# Fitting a nanobody to a BrnT family toxin

Let us begin with a tryptophan. Our target, a BrnT family toxin, had just one, and it sat on a strand within the site covered by our nanobody.

The target sequence: MIVFDPDKDAANIAKHGVSLSRAGDMQMDEALIEVDDRFDYGEPRWIAYGELDERLHVLAFTLRGGSVRAISLRKANDREQRYVEDQRRVGSADRALSRRR

The starting nanobody: DVQLVESGGGLVQAGGSLRLSCAASGFTVGNYLMYWGRQAPGKGREWVSGITNGRGKIAYASSVKGRFTISRDNAKNTLYLQMNNLKPEDTALYYCARVDLRRLEVDYWGQGTQVTVSS

Co-folded model of the target and the binder:
Amino acid sequence: MIVFDPDKDAANIAKHGVSLSRAGDMQMDEALIEVDDRFDYGEPRWIAYGELDERLHVLAFTLRGGSVRAISLRKANDREQRYVEDQRRVGSADRALSRRR
Amino acid sequence: DVQLVESGGGLVQAGGSLRLSCAASGFTVGNYLMYWGRQAPGKGREWVSGITNGRGKIAYASSVKGRFTISRDNAKNTLYLQMNNLKPEDTALYYCARVDLRRLEVDYWGQGTQVTVSS
């Protein structure tokens, strides 16, 4: 079960129109995970790109002890959609090559 | 059954090196976000380094960046942590952990391996 701060959830709804609780509904089977290491937060920030309600979304999360903590969740912009599409083509090609036999 | 078994800890002088291993069974390490954490006596748990599923993107805590290297061997189903230029403040119980991205939770931890760095 995903964890989040209720105040951050309220802010995310106000800004992006989606609750952080919806992170649990994302299709992680095809999720692309990236690292956000632009700043030293003491803990890493991870970025997951995944489908929610047939629309690509961007989840920022951290790892803390025994839980995954959601920080923000929003719809992906056009640049991010193109990036993910390109990365999935590369990933699919790599998987196909690994299964040659 | 999922298991994570750490090894490679020990007593080492400051400036020295150790290589930790995390042997996984019951799952394929390349399918999960995996990480090393540590806990020093009297302190909370600290995240050290992680590696993503699939493509293997890597992150480090600032306190270990440049000194520690995480790696993964999918053929041996094993996660590694190469620790160089060890300092007394690196003394801790080191453990590996698995993140289940579908459930968005840390669902398995190893028992840990002790690393003790003397002055």
């Amino acid at each position: 079960m995903i964890v989040f701060d209720p105040d951050k959830d309220a802010a995310n709804i106000a800004k992006h129109g989606v609750s952080l609780s919806r992170a649990g509904d994302m299709q992680m089977d095809e999720a692309l995970i990236e690292v956000d290491d632009r700043f030293d937060y003491g803990e890493p920030r991870w970025i997951a790109y995944g489908e929610l309600d047939e629309r690509l979304h961007v989840l920022a999360f951290t790892l803390r002890g025994g839980s995954v903590r959601a920080i923000s969740l929003r719809k992906a912009n056009d640049r991010e959609q193109r990036y993910v599409e390109d990365q999935r083509r590369v990933g699919s090609a790599d998987r196909a090559l690994s299964r040659r036999r | 059954d999922v298991q994570l078994v750490e090894s490679g800890g020990g007593l080492v002088q400051a400036g020295g090196s150790l290589r930790l291993s995390c042997a996984a069974s019951g799952f394929t390490v390349g399918n999960y976000l995996m990480y090393w954490g540590r806990q020093a006596p009297g302190k909370g748990r600290e995240w050290v380094s992680g590696i993503t599923n699939g493509r293997g993107k890597i992150a480090y805590a600032s306190s270990v960046k440049g000194r520690f290297t995480i790696s993964r061997d999918n053929a041996k189903n094993t996660l590694y942590l190469q620790m160089n230029n060890l300092k007394p403040e690196d003394t801790a119980l080191y453990y590996c952990a698995r993140v289940d991205l579908r459930r968005l939770e840390v669902d398995y931890w190893g028992q840990g391996t002790q690393v003790t760095v003397s002055s």

Every structure and binding outcome here came from a computer prediction, and none from an experiment. Numbering runs sequentially along each chain, without an antibody scheme.

At the start, the binder's Leu33, Trp47, Thr52 and Ala59 surrounded that tryptophan, target Trp46. CDR3 reached across neighboring hydrophobic residues, while binder Lys57 and Arg102 formed salt bridges with target Glu34 and Asp29, respectively. Each round began from the best design so far, the parent sequence, and only helpful rounds were carried forward.

## Round 1: Val106Ile

In CDR3, Val106 rested against target Gly66 and Ser67. Lengthening it to isoleucine was predicted to be harmless. It kept the same partners, so the extra carbon apparently added little.

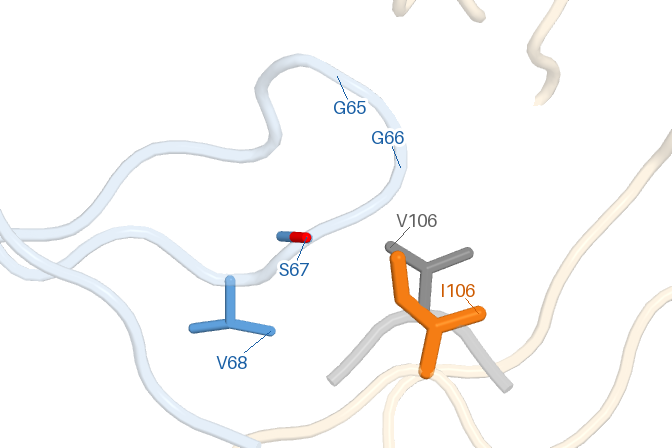
Val106Ile, with the old side chain gray, the new one orange and target Gly65 to Val68 blue. Only one of the repeated predictions is pictured each time, with dashes for its possible hydrogen bonds; a bond that most other predictions lack is treated as absent in the text.

## Round 2: Arg102Ser

Now take the salt bridge from CDR3's Arg102 to target Asp29. Serine here was harmless in the prediction. It only grazed target Met28 and Asp29, suggesting that the bridge contributed little.

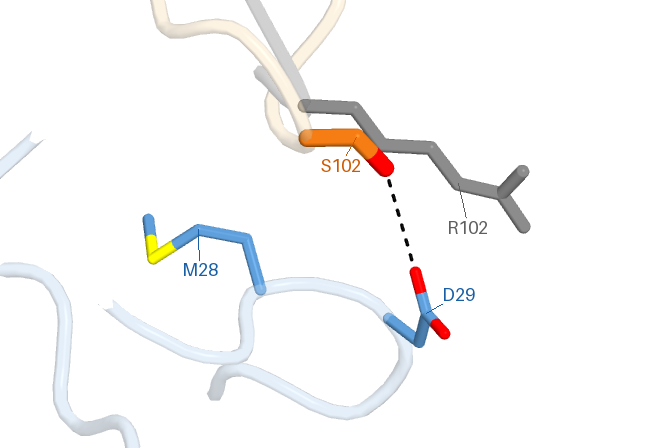
Arg102Ser beside target Met28 and Asp29.

## Round 3: Val106Thr

Val106, against target Gly66 and Ser67, next became threonine, similar in shape but polar. The computed effect was neutral. Threonine merely brushed Gly66, so close packing there seemed dispensable.

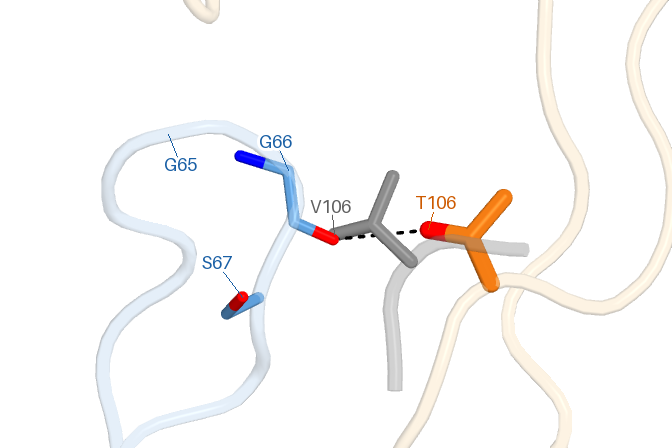
Val106Thr near target Gly65, Gly66 and Ser67.

## Round 4: Arg55Ile

Over in CDR2, Arg55 hydrogen-bonded to target Gln87. Its replacement by isoleucine came out as harmless. The new residue found no lasting partner, which implied that the bond was worth little, as exposed bonds often are.

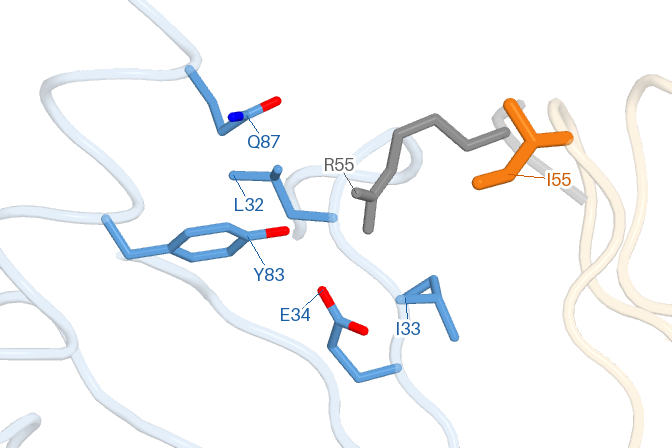
Arg55Ile with target Leu32, Ile33, Glu34, Tyr83 and Gln87.

## Round 5: Gly50Arg/Arg55Lys/Leu104Asp

In CDR2, Gly50 lightly touched target Trp46 and Arg55 bonded to Gln87. CDR3's Leu104 nestled among target Ile2, Ala23, Met28, Leu59 and Val68. Mutating all three was predicted to be severely harmful, and the binder could no longer be placed reliably. A charge in the leucine's hydrophobic pocket was a plausible cause, but so was crowding at position 50.

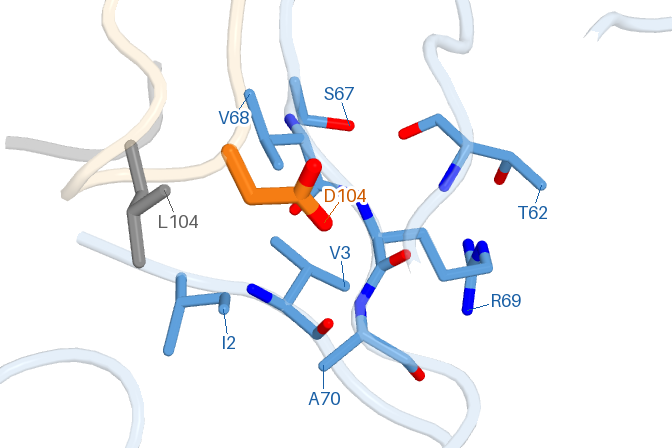
Leu104Asp laid onto the parent's pose, near target Ile2, Val3 and Val68.

## Round 6: Val106Arg

What about arginine in place of Val106, beside target Gly66 and Ser67? The prediction was that it did harm. Arginine only skimmed target Gly66 and Val68. Since threonine had loosened contact without penalty, length or charge was the likelier problem.

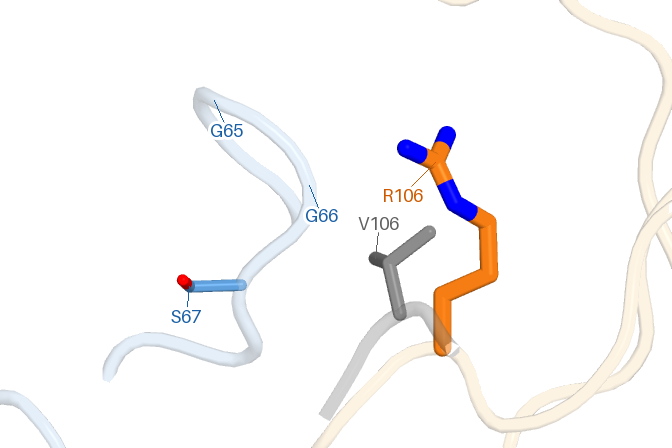
Val106Arg alongside target Gly65, Gly66 and Ser67.

## Round 7: Gly50Val

Here CDR2's Gly50, just within reach of target Trp46, became valine. This was predicted to be harmful. Valine pressed against the tryptophan, but binder Val106 lost target Ser67. Perhaps the added bulk nudged the binder out of its fit.

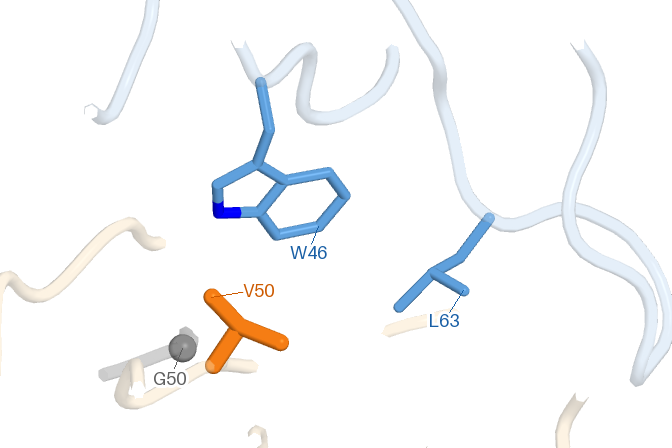
Gly50Val with target Trp46 and Leu63.

## Round 8: Gly50Tyr

The same glycine, at the edge of target Trp46, then became tyrosine. The computed effect was harmful. Tyrosine lay against target Val35, Pro44 and Trp46, even hydrogen-bonding to the last. Yet binder Leu33, Trp47 and Thr52 lost their respective contacts with target Phe61, Trp46 and Ile33. The new packing apparently displaced more valuable packing.

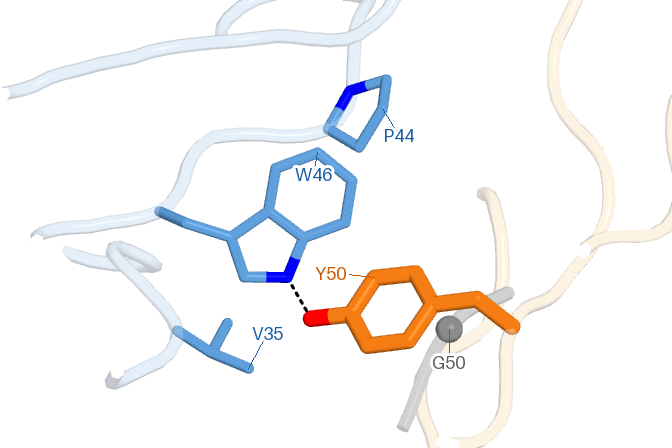
Gly50Tyr with target Val35, Pro44 and Trp46.

## Round 9: Glu105Ile

Glu105 in CDR3 made a hydrogen bond to the backbone of target Met1. Swapping it for isoleucine was predicted to be helpful, and this became the parent sequence. Isoleucine made only glancing contact with target Met1 and Val68, too little to explain the gain. Removing a charge beside hydrophobic surface may have mattered.

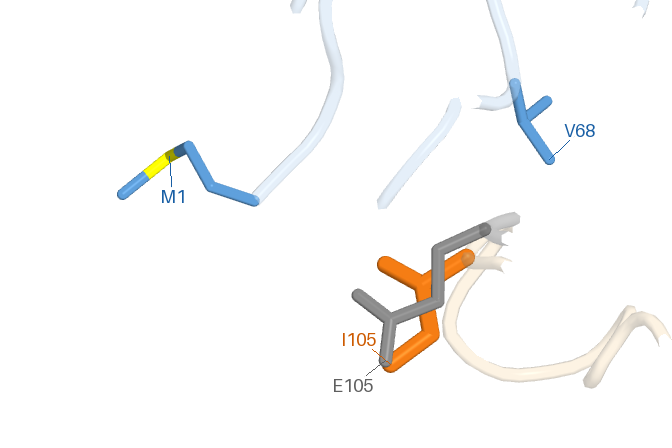
Glu105Ile beside target Met1 and Val68.

## Round 10: Ala59Phe

In the new parent sequence, CDR2's Ala59 fitted against target Val35, Pro44 and Trp46. Phenylalanine here was computed to be very harmful. The ring retained Val35 and Trp46 but lost Pro44, and binder Leu104 parted from target Met28. The space probably suited a methyl group much better than a ring.

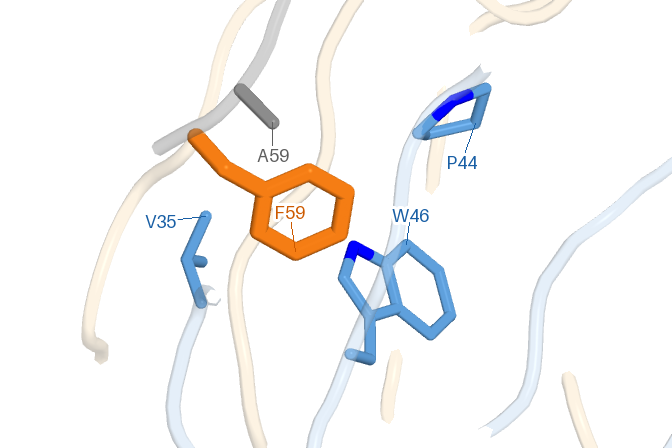
Ala59Phe with target Val35, Pro44 and Trp46.

## Round 11: Tyr35Phe/Gly50Pro/Arg55Lys

CDR1's Tyr35 leaned on target Leu63, and Gly50 grazed target Trp46. Binder Arg55 now had a salt bridge to target Glu34 and a hydrogen bond to Tyr83. Together, the mutations were predicted to be strongly harmful.

Phe35 kept Leu63, Pro50 met Trp46, and Lys55 paired with target Asp94. The binder shifted, gaining CDR3 backbone hydrogen bonds but losing, among other contacts, the bridge from its Lys57 to target Glu34. Filling position 50 was again a suspect, though no mutation could be singled out.

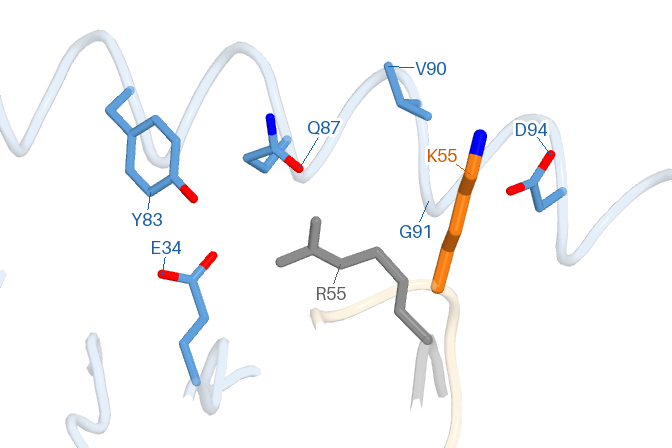
Arg55Lys with target Glu34, Tyr83, Gln87 and Asp94.

## Round 12: Thr52Ser

Thr52 in CDR2 touched target Ile33 and Trp46. Trimming it to serine proved helpful in the prediction, so it joined Glu105Ile in the parent sequence. Serine held only Ile33 at this stage. The contacts left the gain unexplained, although losing a methyl group might have eased crowding.

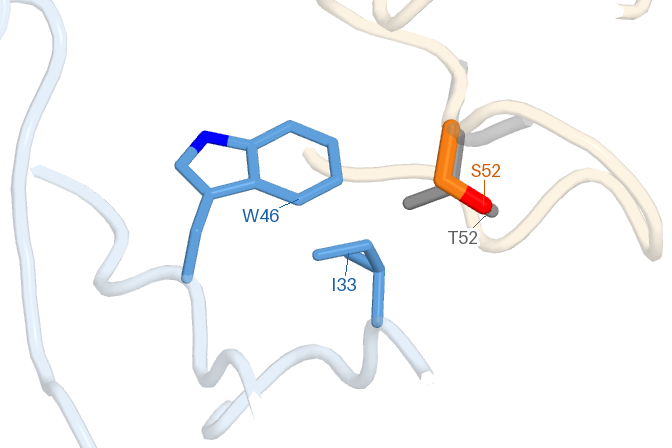
Thr52Ser next to target Ile33 and Trp46.

## Round 13: Gly50Tyr/Ser52Arg/Leu101Trp

Gly50 bordered target Trp46, Ser52 touched target Ile33, and CDR3's Leu101 lay against target Ile33 and Phe61. Enlarging all three was predicted to do great harm, and no trustworthy arrangement of the complex emerged. Gly50Tyr had already hurt alone, and the further bulk may have compounded it.

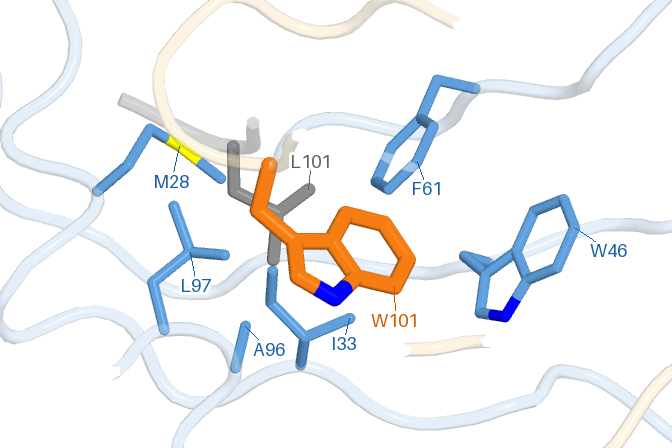
Leu101Trp with target Met28, Ile33, Trp46 and Phe61.

## Round 14: Val106Ile

Val106 still rested on target Gly66 and Ser67 when isoleucine was tried in the updated parent sequence. The mutation was computed to be harmless. Both contacts stayed, and binder Leu101 picked up target Met28, apparently too small a change to matter.

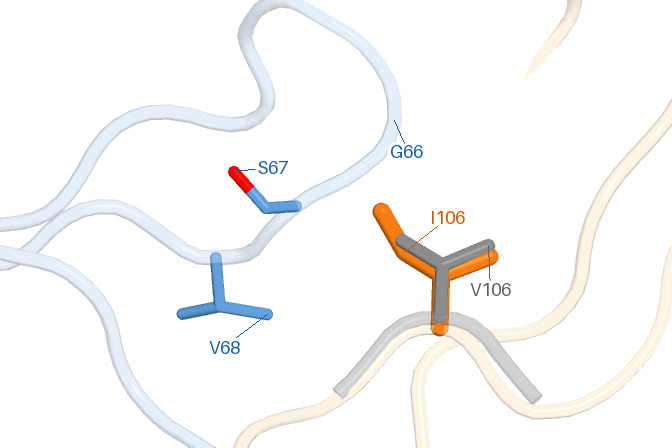
Val106Ile beside target Gly66, Ser67 and Val68.

## Round 15: Arg102Ser

Arg102, still paired with target Asp29, again became serine. The predicted effect was neutral. Serine scarcely reached target Met28 and Asp29, while binder Leu101 gained Met28. Once more the salt bridge looked optional.

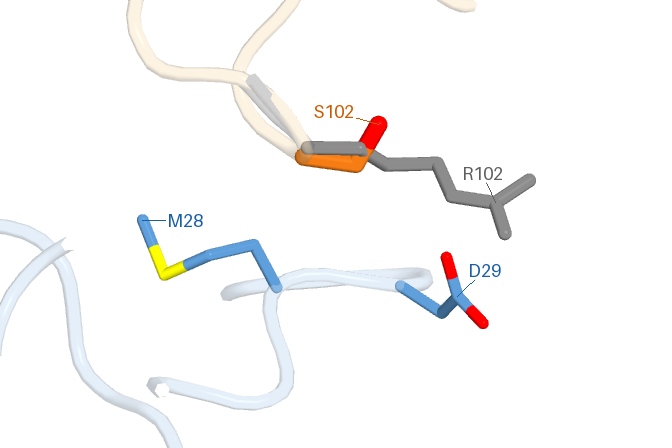
Arg102Ser near target Met28 and Asp29.

## Round 16: Asn53Pro/Arg103Leu/Val106Ile

CDR2's Asn53 brushed target Ala31 and Ile33. In CDR3, Arg103 had no consistent partner, and Val106 lay on target Gly66 and Ser67. This combination was predicted to be helpful and was kept.

Neither Pro53 nor Leu103 made lasting contact, while Ile106 added target Leu63. Binder Tyr35 took over target Pro44 and Trp46 from framework Trp47 and hydrogen-bonded to Trp46. Val106Ile alone had been neutral, so the gain presumably needed at least one of its companions, perhaps through loop shape.

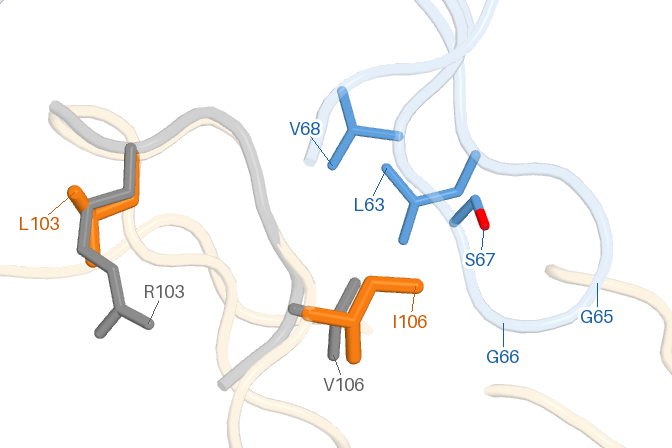
Val106Ile and Arg103Leu with target Leu63 and Gly65 to Val68.

## Thr52Ser/Asn53Pro/Arg103Leu/Glu105Ile/Val106Ile

These mutations made up the best design, which had a confidently modelled interface and was predicted to be far better than the start.

Its sequence: DVQLVESGGGLVQAGGSLRLSCAASGFTVGNYLMYWGRQAPGKGREWVSGISPGRGKIAYASSVKGRFTISRDNAKNTLYLQMNNLKPEDTALYYCARVDLRLLIIDYWGQGTQVTVSS

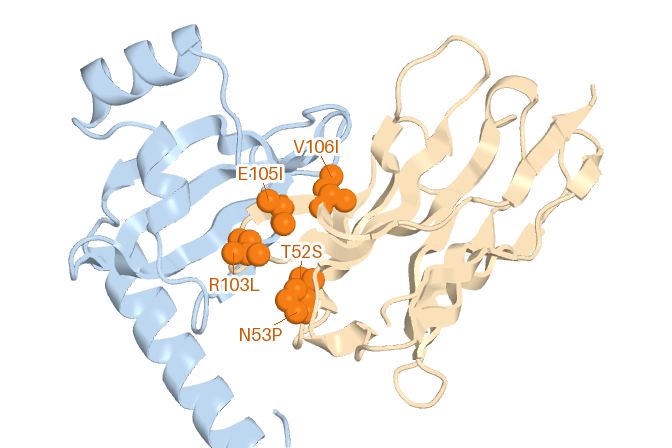
The final complex, with the target pale blue, the binder pale orange and the mutated side chains as orange spheres.

So what did this target want? The predictions favored hydrophobic contact without crowding. Binder Leu33, Tyr35, Ser52 and Ala59 surrounded target Trp46, with the tyrosine adding a hydrogen bond. In CDR3, Val99 and Ile106 covered target Leu63, Leu101 met target Met28, Ile33 and Phe61, and Leu104 sat among target Ile2, Ala23, Leu59 and Val68. Binder Lys57 supplied a positive charge for target Glu34. Most of these positions were never varied alone, so their importance was inferred from the structures.

The clearest preference was for small residues near the tryptophan: glycine at binder position 50, serine at 52 and alanine at 59. The predictions also favored isoleucine over glutamate at 105 and a compact, branched residue at 106, while the arginines at 55 and 102 were each replaceable. They argued against bulk at 50 or 59, arginine at 106 and, less certainly, a charge at 104.